Researcher: The target is the UPF0587 protein YCR090C from Saccharomyces cerevisiae: MPLFLVLKATLSENVTKVSIENTNESRAEFAFDLQCTSCRELHDSKVIINTFEEYAMPASKGTASFLMKCKFCSKELSVNLCAFEDEYLTDQSDDKWAKIKDVRKKHGLSKVKEDSFIPLSLDCRGCELIKFYPDTITFEVSLSSGKVMSCQLEDNEWYDYDDNLGEEVTMTDFSSSIIKGK

The starting design is a 71-residue minibinder: VLYEVSRRDLGLTYEQYYELLRRAFKYRHRLRRGAELVFDPDDGRYFTLEQVERIIERLLEYMERAARREQ

A model of the two together, with the target as the first chain:
């Protein structure tokens, strides 16, 4: 059963969209808490996973974004991350939004409100990802002035200034969840 | 430095004032959500919402002046 990372934040009115900087040249490193499903032990440090690296799995022909053996029970654990949605859209009248809703419906994500962004699908085997940490992520914030700013959150908040508009720019009340889909 | 900015232009660079402005926006957000005071560890002082709003107005003026000096 696939899982999905859901992000939500309060964005100032001058923000038109947000995306995650994630290219081969500037890789997004996603940080999570991981729990083994066999022995229920929580891994004692955050796991850092990107969508570009692939590791050969010992017992199959497939690859994974992350592999480990549980240090308590020795079971093999794997995670595959795949990009899902490209942009956090603030304008629900945007033509892209109709397609996003259709894709969400097909993946059992109709319960996710229009104020949220789903950047990743997660395929976890032998483990669960139970908490996401945004500290390593650079967001690209597009403004109504046409300016694009880089945003790194501190304590789930970011404050900046667009001198073209003469306006404060914010991302506040950042939260995330990991939910089941189809 | 935020107290001193409330009283006069310190002749700082645009970038120096810009960083103070970002901090002041954070404090204003906190105060608007119900905090009565915010503490600035660099200044060693507490500020009210009214004081922070005035500081923001001053910073924007000083940033304009700094931008003209740096052209």
């Amino acid at each position: 059963m696939p899982l999905f990372l859901v992000l939500k934040a309060t964005l100032s009115e001058n923000v038109t969209k947000v995306s995650i900087e994630n290219t081969n040249e500037s890789r997004a490193e996603f940080a999570f808490d991981l729990q083994c499903t066999s022995c229920r032990e929580l891994h004692d440090s955050k796991v850092i996973i990107n969508t570009f690296e692939e590791y050969a799995m010992p017992a199959s022909k497939g690859t994974a974004s992350f592999l480990m053996k549980c240090k308590f029970c020795s079971k093999e654990l794997s995670v595959n991350l795949c990009a899902f949605e490209d942009e956090y859209l603030t304008d629900q009248s945007d033509d892209k939004w109709a397609k996003i809703k259709d894709v969400r419906k097909k993946h059992g994500l109709s319960k996710v409100k229009e104020d949220s962004f789903i950047p990743l699908s997660l395929d976890c085997r032998g483990c669960e990802l139970i908490k996401f940490y945004p500290d390593t992520i650079t967001f690209e914030v597009s403004l109504s002035s046409g300016k694009v700013m880089s945003c790194q959150l501190e304590d789930n908040e970011w404050y900046d200034y667009d001198d073209n508009l003469g306006e404060e720019v914010t991302m506040t009340d950042f939260s995330s969840s990991i939910i089941k889909g189809k | 430095v935020l107290y001193e900015v409330s009283r006069r232009d310190l002749g700082l660079t645009y970038e120096q004032y810009y960083e103070l402005l970002r901090r002041a926006f954070k404090y204003r957000h906190r105060l608007r959500r119900g905090a009565e005071l915010v503490f600035d560890p660099d200044d060693g002082r507490y500020f009210t919402l009214e004081q922070v709003e005035r500081i923001i107005e001053r910073l924007l003026e000083y940033m304009e002046r700094a931008a003209r000096r740096e052209q």

How does it sit?

Modeller: All structures and outcomes here are computed, with nothing measured in a lab. The binder's second helix lies across target strands bearing Y159 and Y161, surrounded by acidic residues. Binder F25 touches both tyrosines. Binder K26 and H29 rest against Y159, while Y18, L21 and the third helix's L60 and M63 gather around Y161. Binder R28, R30 and R33 pair with target E168, E157 and D173, respectively. Every residue numbered above 71 belongs to the target.

Researcher: Does R22->I render the binder less effective at binding the target?

Modeller: Yes, it is predicted to be less effective. Binder R22 hydrogen-bonds to the backbone of target Y159 and leans on D160. Isoleucine cannot make that side-chain bond, and the binder adopts a different pose, with I22 against target D135. The starting design remains the running best.

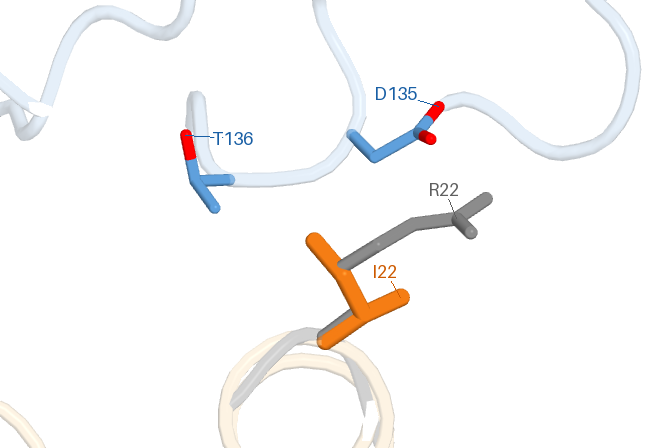
R22->I near target D135 and T136, with the old binder laid onto the new pose, the old side chain gray, the new one orange and target residues blue. Only one of the repeated predictions is pictured each time, with dashes for its possible hydrogen bonds; the text goes by what most predictions agree on, which may be fewer bonds.

Researcher: Which better describes the R33->N variant: stronger than the running best, or weaker?

Modeller: Neither; predicted binding is about the same. The shorter, neutral asparagine gives up the salt bridge to target D173. Binder Y18 and R22 gain packing against D160 and Y159, which may compensate. R33 stays.

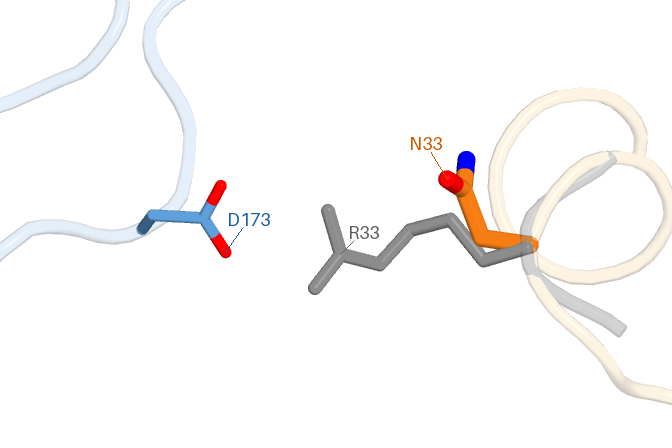
R33->N beside target D173.

Researcher: Give me a call on F25->D: keep, cut, or indifferent?

Modeller: Cut; predicted binding worsens greatly. The phenylalanine lies centrally, against target Y159, D160, Y161 and E168, and with aspartate no reliable pose emerges. Removing the ring and putting a negative charge near acidic residues could both contribute.

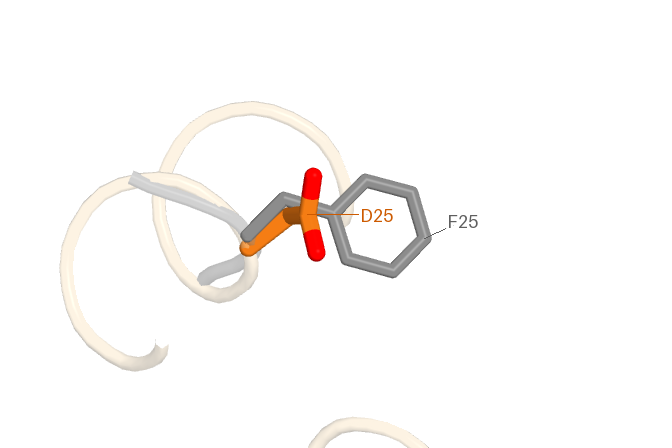
F25->D, with the old binder laid onto the new pose.

Researcher: Good or bad for binding: A67->R?

Modeller: Good in the prediction, though only slightly. The alanine, on the third helix, has no consistent contact, whereas arginine reaches target D163 and forms a salt bridge, which suits this acidic loop. The variant becomes the running best.

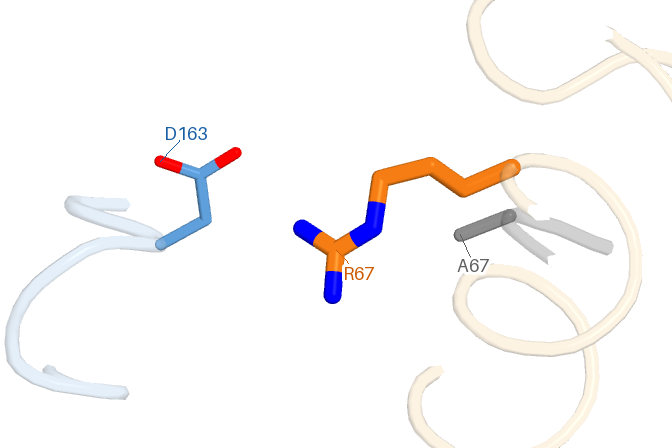
A67->R beside target D163.

Researcher: Claim: the F25->R variant and the running best bind about equally. True or false?

Modeller: False; the variant is predicted to bind far worse, and cannot be placed with confidence. Since both charges fare badly here, the position probably needs the ring's broad nonpolar surface against the target tyrosines.

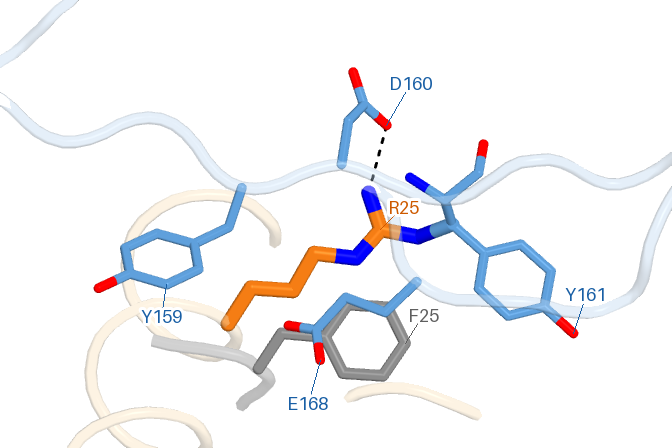
F25->R among target Y159, D160, Y161 and E168.

Researcher: Does Y14->N make this a better binder?

Modeller: No, a worse one in the prediction. Binder Y14, on the second helix, hydrogen-bonds to target D163, and asparagine seems too short to reach. Binder Y18 switches its own hydrogen bond to D163, giving up the one to D160.

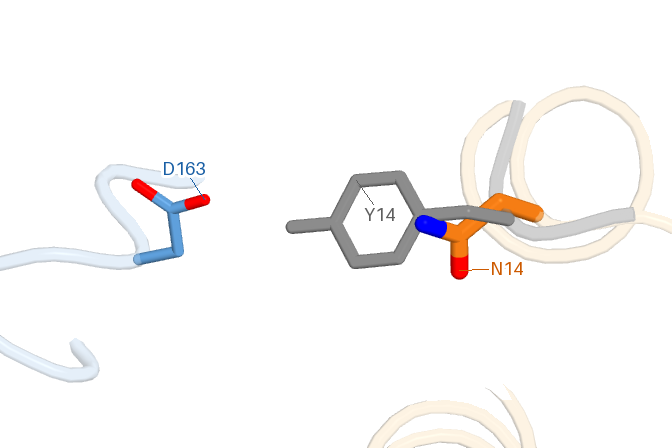
Y14->N beside target D163.

Researcher: Does K26->R render the binder less effective?

Modeller: Yes, predicted binding weakens. Arginine keeps the charge and still rests on target Y159, and binder R22 gains contact there too. However, binder H29 loses T172 and M63 loses Y161, suggesting that the larger group disturbs the fit elsewhere.

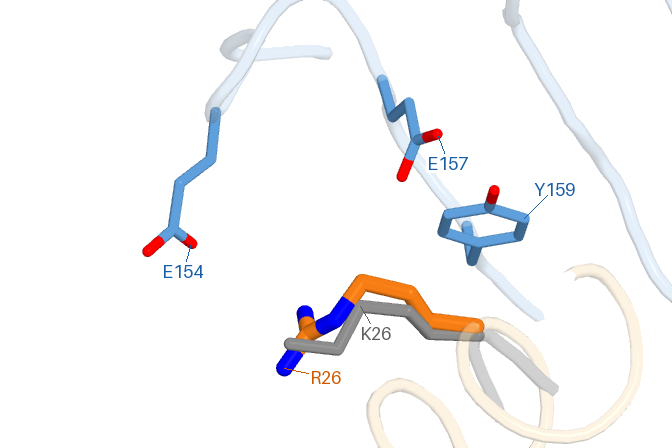
K26->R near target E154, E157 and Y159.

Researcher: Is the K26->Y variant a stronger binder than the running best, or a weaker one?

Modeller: Much weaker, as modelled. Lysine lies against target Y159, but tyrosine leaves the binder without a dependable pose. A rigid, neutral ring may be a poor substitute for a flexible, positive chain here.

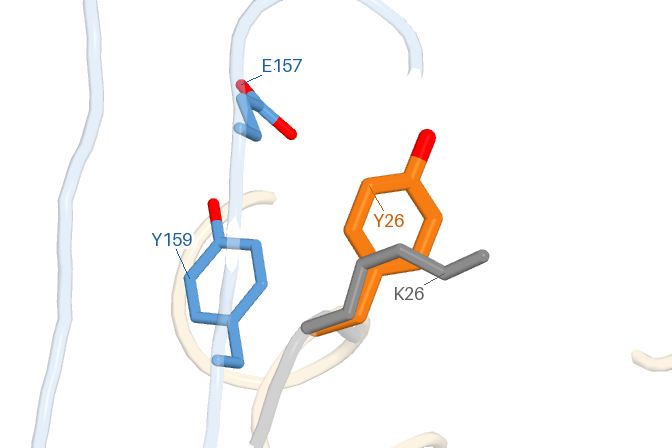
K26->Y near target E157 and Y159.

Researcher: Keep, cut, or indifferent on Y18->R?

Modeller: Keep; predicted binding improves. The tyrosine hydrogen-bonds to target D160 and the backbone of Y161, and also packs against Y161. Arginine retains the backbone bond and forms a salt bridge with D160, though it comes close to the like charge of target K147. The running best now carries R18 and R67.

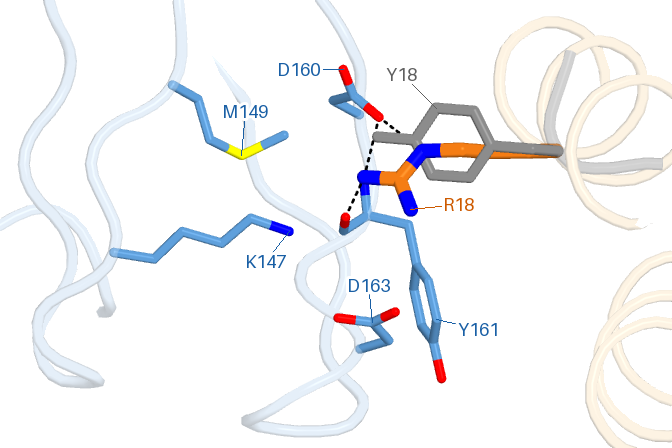
Y18->R among target K147, M149, D160, Y161 and D163.

Researcher: Is R18->A good or bad for binding?

Modeller: Neither, according to the prediction. Alanine loses the salt bridge and backbone bond but avoids target K147, and binder R22 gains packing on Y159. These effects may cancel, or the previous gain may owe something to removing tyrosine. R18 stays, but its bonds look dispensable.

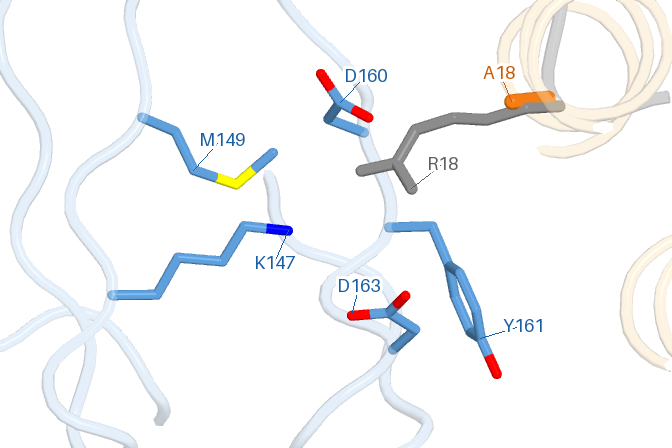
R18->A among target K147, M149, D160, Y161 and D163.

Researcher: True or false: the R33->Q variant and the running best bind about equally?

Modeller: False; the variant is expected to bind worse. Glutamine only grazes target D173, where arginine makes a salt bridge. Asparagine loses that bridge without penalty in an earlier design, so the cost may depend on the surrounding sequence or on compensating contacts, which don't appear here.

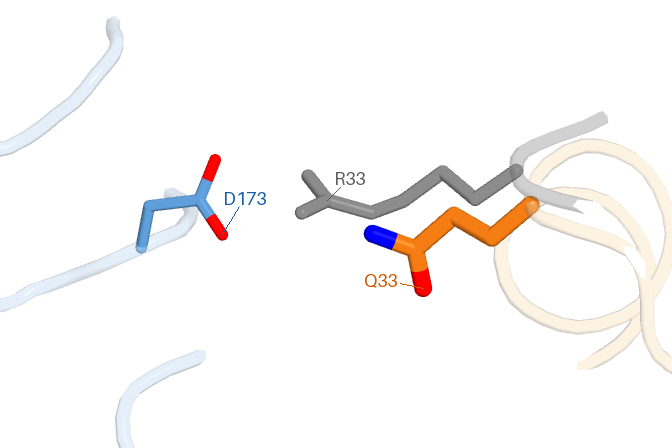
R33->Q beside target D173.

Researcher: Does K26->I make this binder better?

Modeller: No, it is predicted to be far worse. Isoleucine still touches target Y159, but its neighbours rearrange: binder H29 hydrogen-bonds to Y159, and R33 replaces R30 as the partner of target E157. The lost charge and branched shape may both matter, though the contacts don't explain so large a drop.

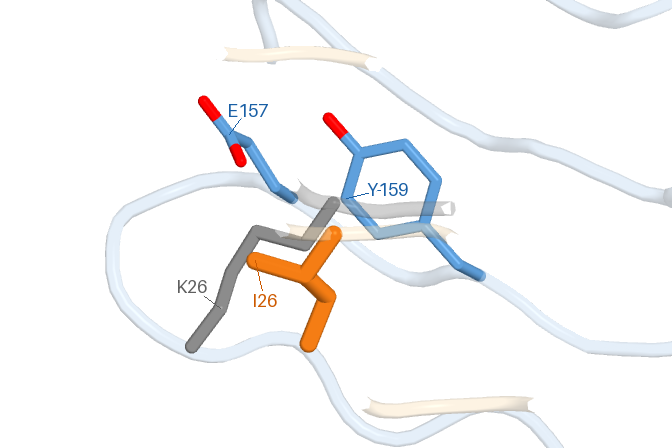
K26->I near target E157 and Y159.

Researcher: Does L60->N leave the binder less effective?

Modeller: Yes, far less effective in the prediction. Leucine reaches from the third helix to pack against target Y161, which asparagine hardly meets. A polar amide probably spoils the nonpolar cluster around that ring.

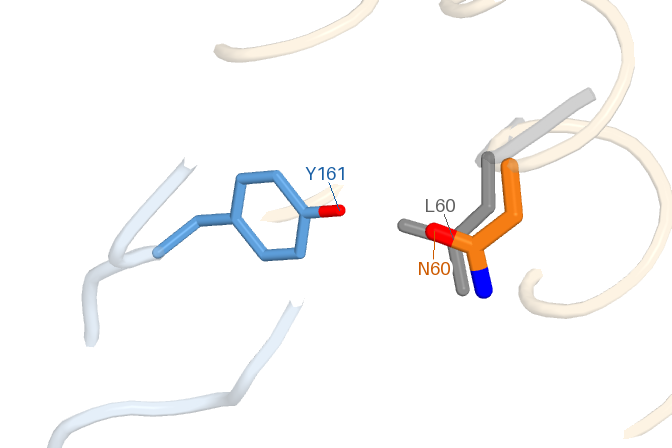
L60->N beside target Y161.

Researcher: Which describes the K26->L variant: stronger than the running best, or weaker?

Modeller: Weaker, by the prediction. Leucine lies against target Y159 as lysine does, so the contacts offer no explanation. Taken with arginine, tyrosine and isoleucine, it suggests that this position favors a side chain that is both slender and positive.

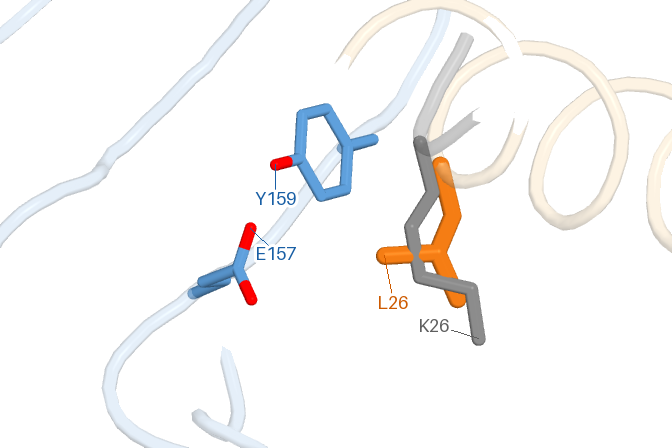
K26->L near target E157 and Y159.

Researcher: Your call on M63->F: keep, cut, or indifferent?

Modeller: Cut; computed binding worsens. Phenylalanine preserves methionine's contact with target Y161 and adds D163, but binder L21 comes away from Y161. The stiff ring may crowd a cluster that flexible methionine fits.

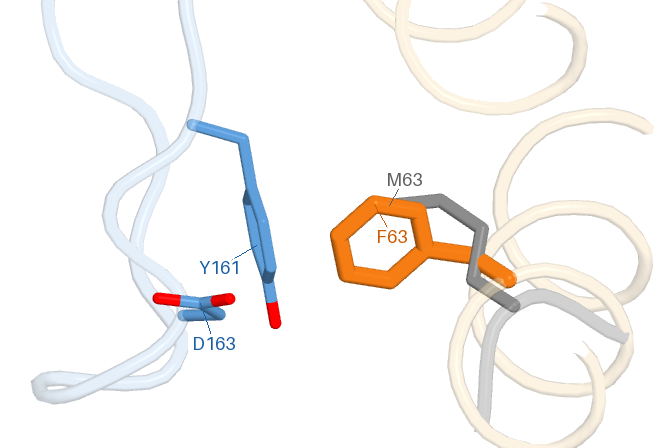
M63->F beside target Y161 and D163.

Researcher: Good or bad for binding: H29->L?

Modeller: Bad, as modelled. Histidine spans target Y159 and T172, while leucine touches only Y159. Binder R30 gains a hydrogen bond to Y159, apparently too little to make up for the fit of the flat, polar ring.

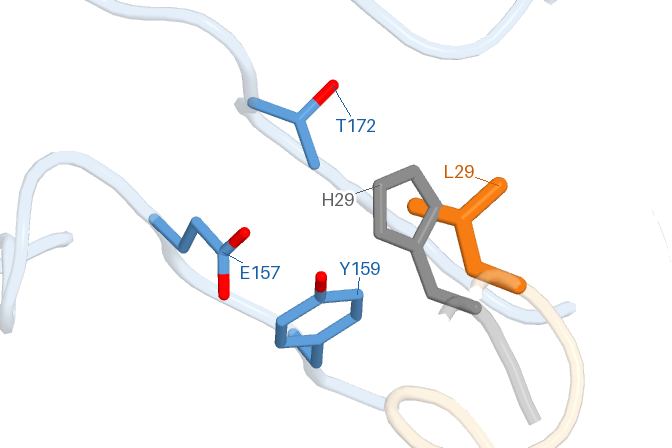
H29->L near target E157, Y159 and T172.

Researcher: Claim: R28->A leaves binding about equal to the running best. True or false?

Modeller: False; predicted binding is worse. Alanine has no lasting contact with the target, so the salt bridge to E168 disappears. That pairing seems to be worth more than the packing binder R18 gains on Y161.

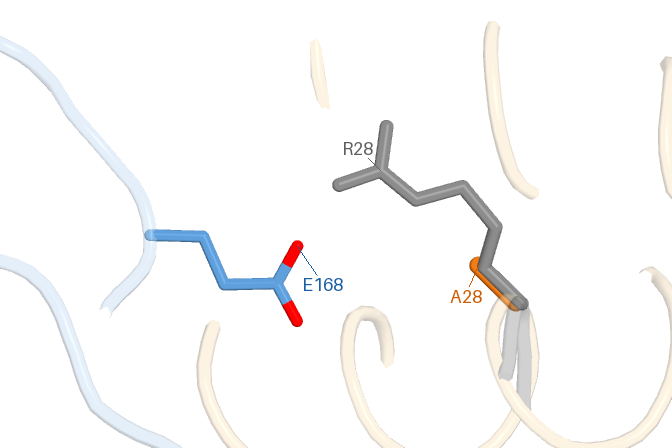
R28->A beside target E168.

Researcher: Does R22->I, made on the current running best, give a better binder?

Modeller: Yes, it is predicted to, and it becomes the running best. Here R22 packs against target D160 and forms a salt bridge with it, while isoleucine lies against both Y159 and D160. Binder Y14 gains packing on D163, and R18 on Y161 and D163, although F25 loses D160. The same substitution changes the pose and fares worse in the first trial. Perhaps R18 and R67 now hold the binder in place, but no trial separates their roles in this.

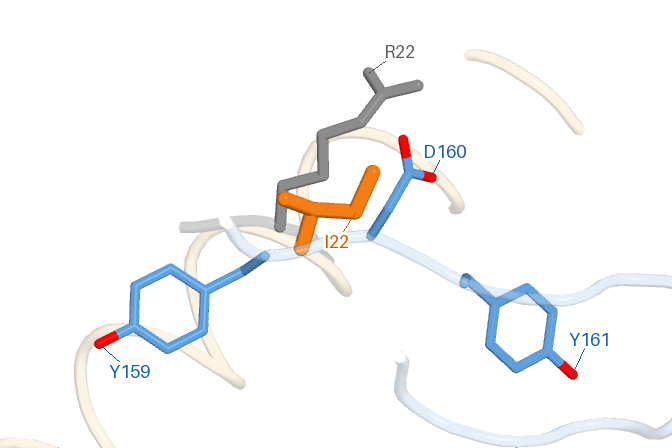
R22->I beside target Y159, D160 and Y161.

Researcher: Does H29->R render the binder less effective?

Modeller: Yes, predicted binding falls, so H29 stays. Arginine keeps the contacts with target Y159 and T172 and adds salt bridges to E157 and D173. But binder F25 loses Y159, and R18 loses its packing on Y161 and D163. The new pairs seem to come at the expense of the central fit.

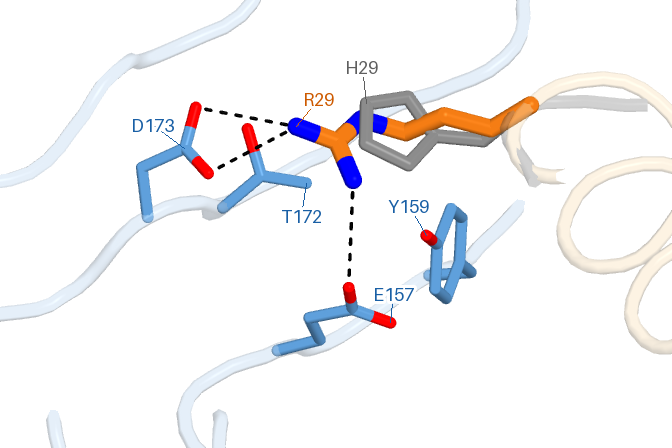
H29->R among target E157, Y159, T172 and D173.

Researcher: Which design is best overall?

Modeller: The one carrying A67->R, Y18->R and R22->I. It is predicted to bind far better than the start, with a confidently modelled interface. In it, binder R18 forms salt bridges with both D160 and D163, while R67 no longer shows a steady contact.

Its sequence is: VLYEVSRRDLGLTYEQYRELLIRAFKYRHRLRRGAELVFDPDDGRYFTLEQVERIIERLLEYMERARRREQ

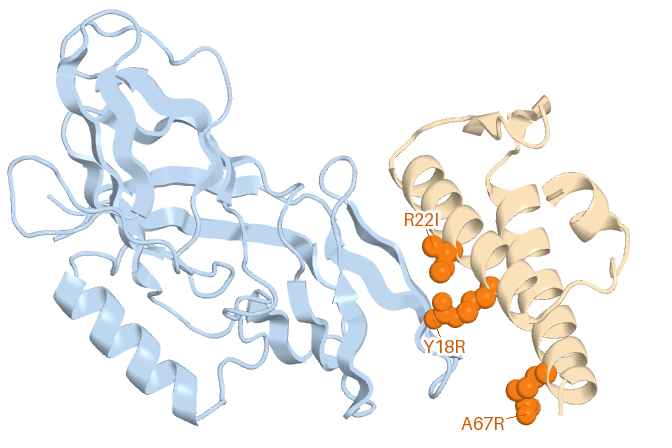
The whole final complex, with the target pale blue, the binder pale orange and the side chains from Y18->R, R22->I and A67->R as orange spheres.

Researcher: What does this target want from a binder?

Modeller: The predictions favor close packing over target Y159 and Y161. On the binder, that means an aromatic ring at F25, nonpolar L21 and L60 with flexible M63 around Y161, and lysine at 26 and histidine at 29 against Y159. Isoleucine at 22 helps in the design carrying R18 and R67, but hurts in the starting one.

Around that centre, they favor partners for the target's acidic residues, notably binder Y14 reaching D163, R28 pairing with E168 and, depending on the design, R33 with D173. Position 18 is more forgiving: arginine improves on tyrosine, but alanine does about as well.

They argue most strongly against a charge at 25, a small polar residue at 60, and tyrosine or isoleucine at 26. They also discourage extra bulk or salt bridges that loosen the existing packing on the two target tyrosines.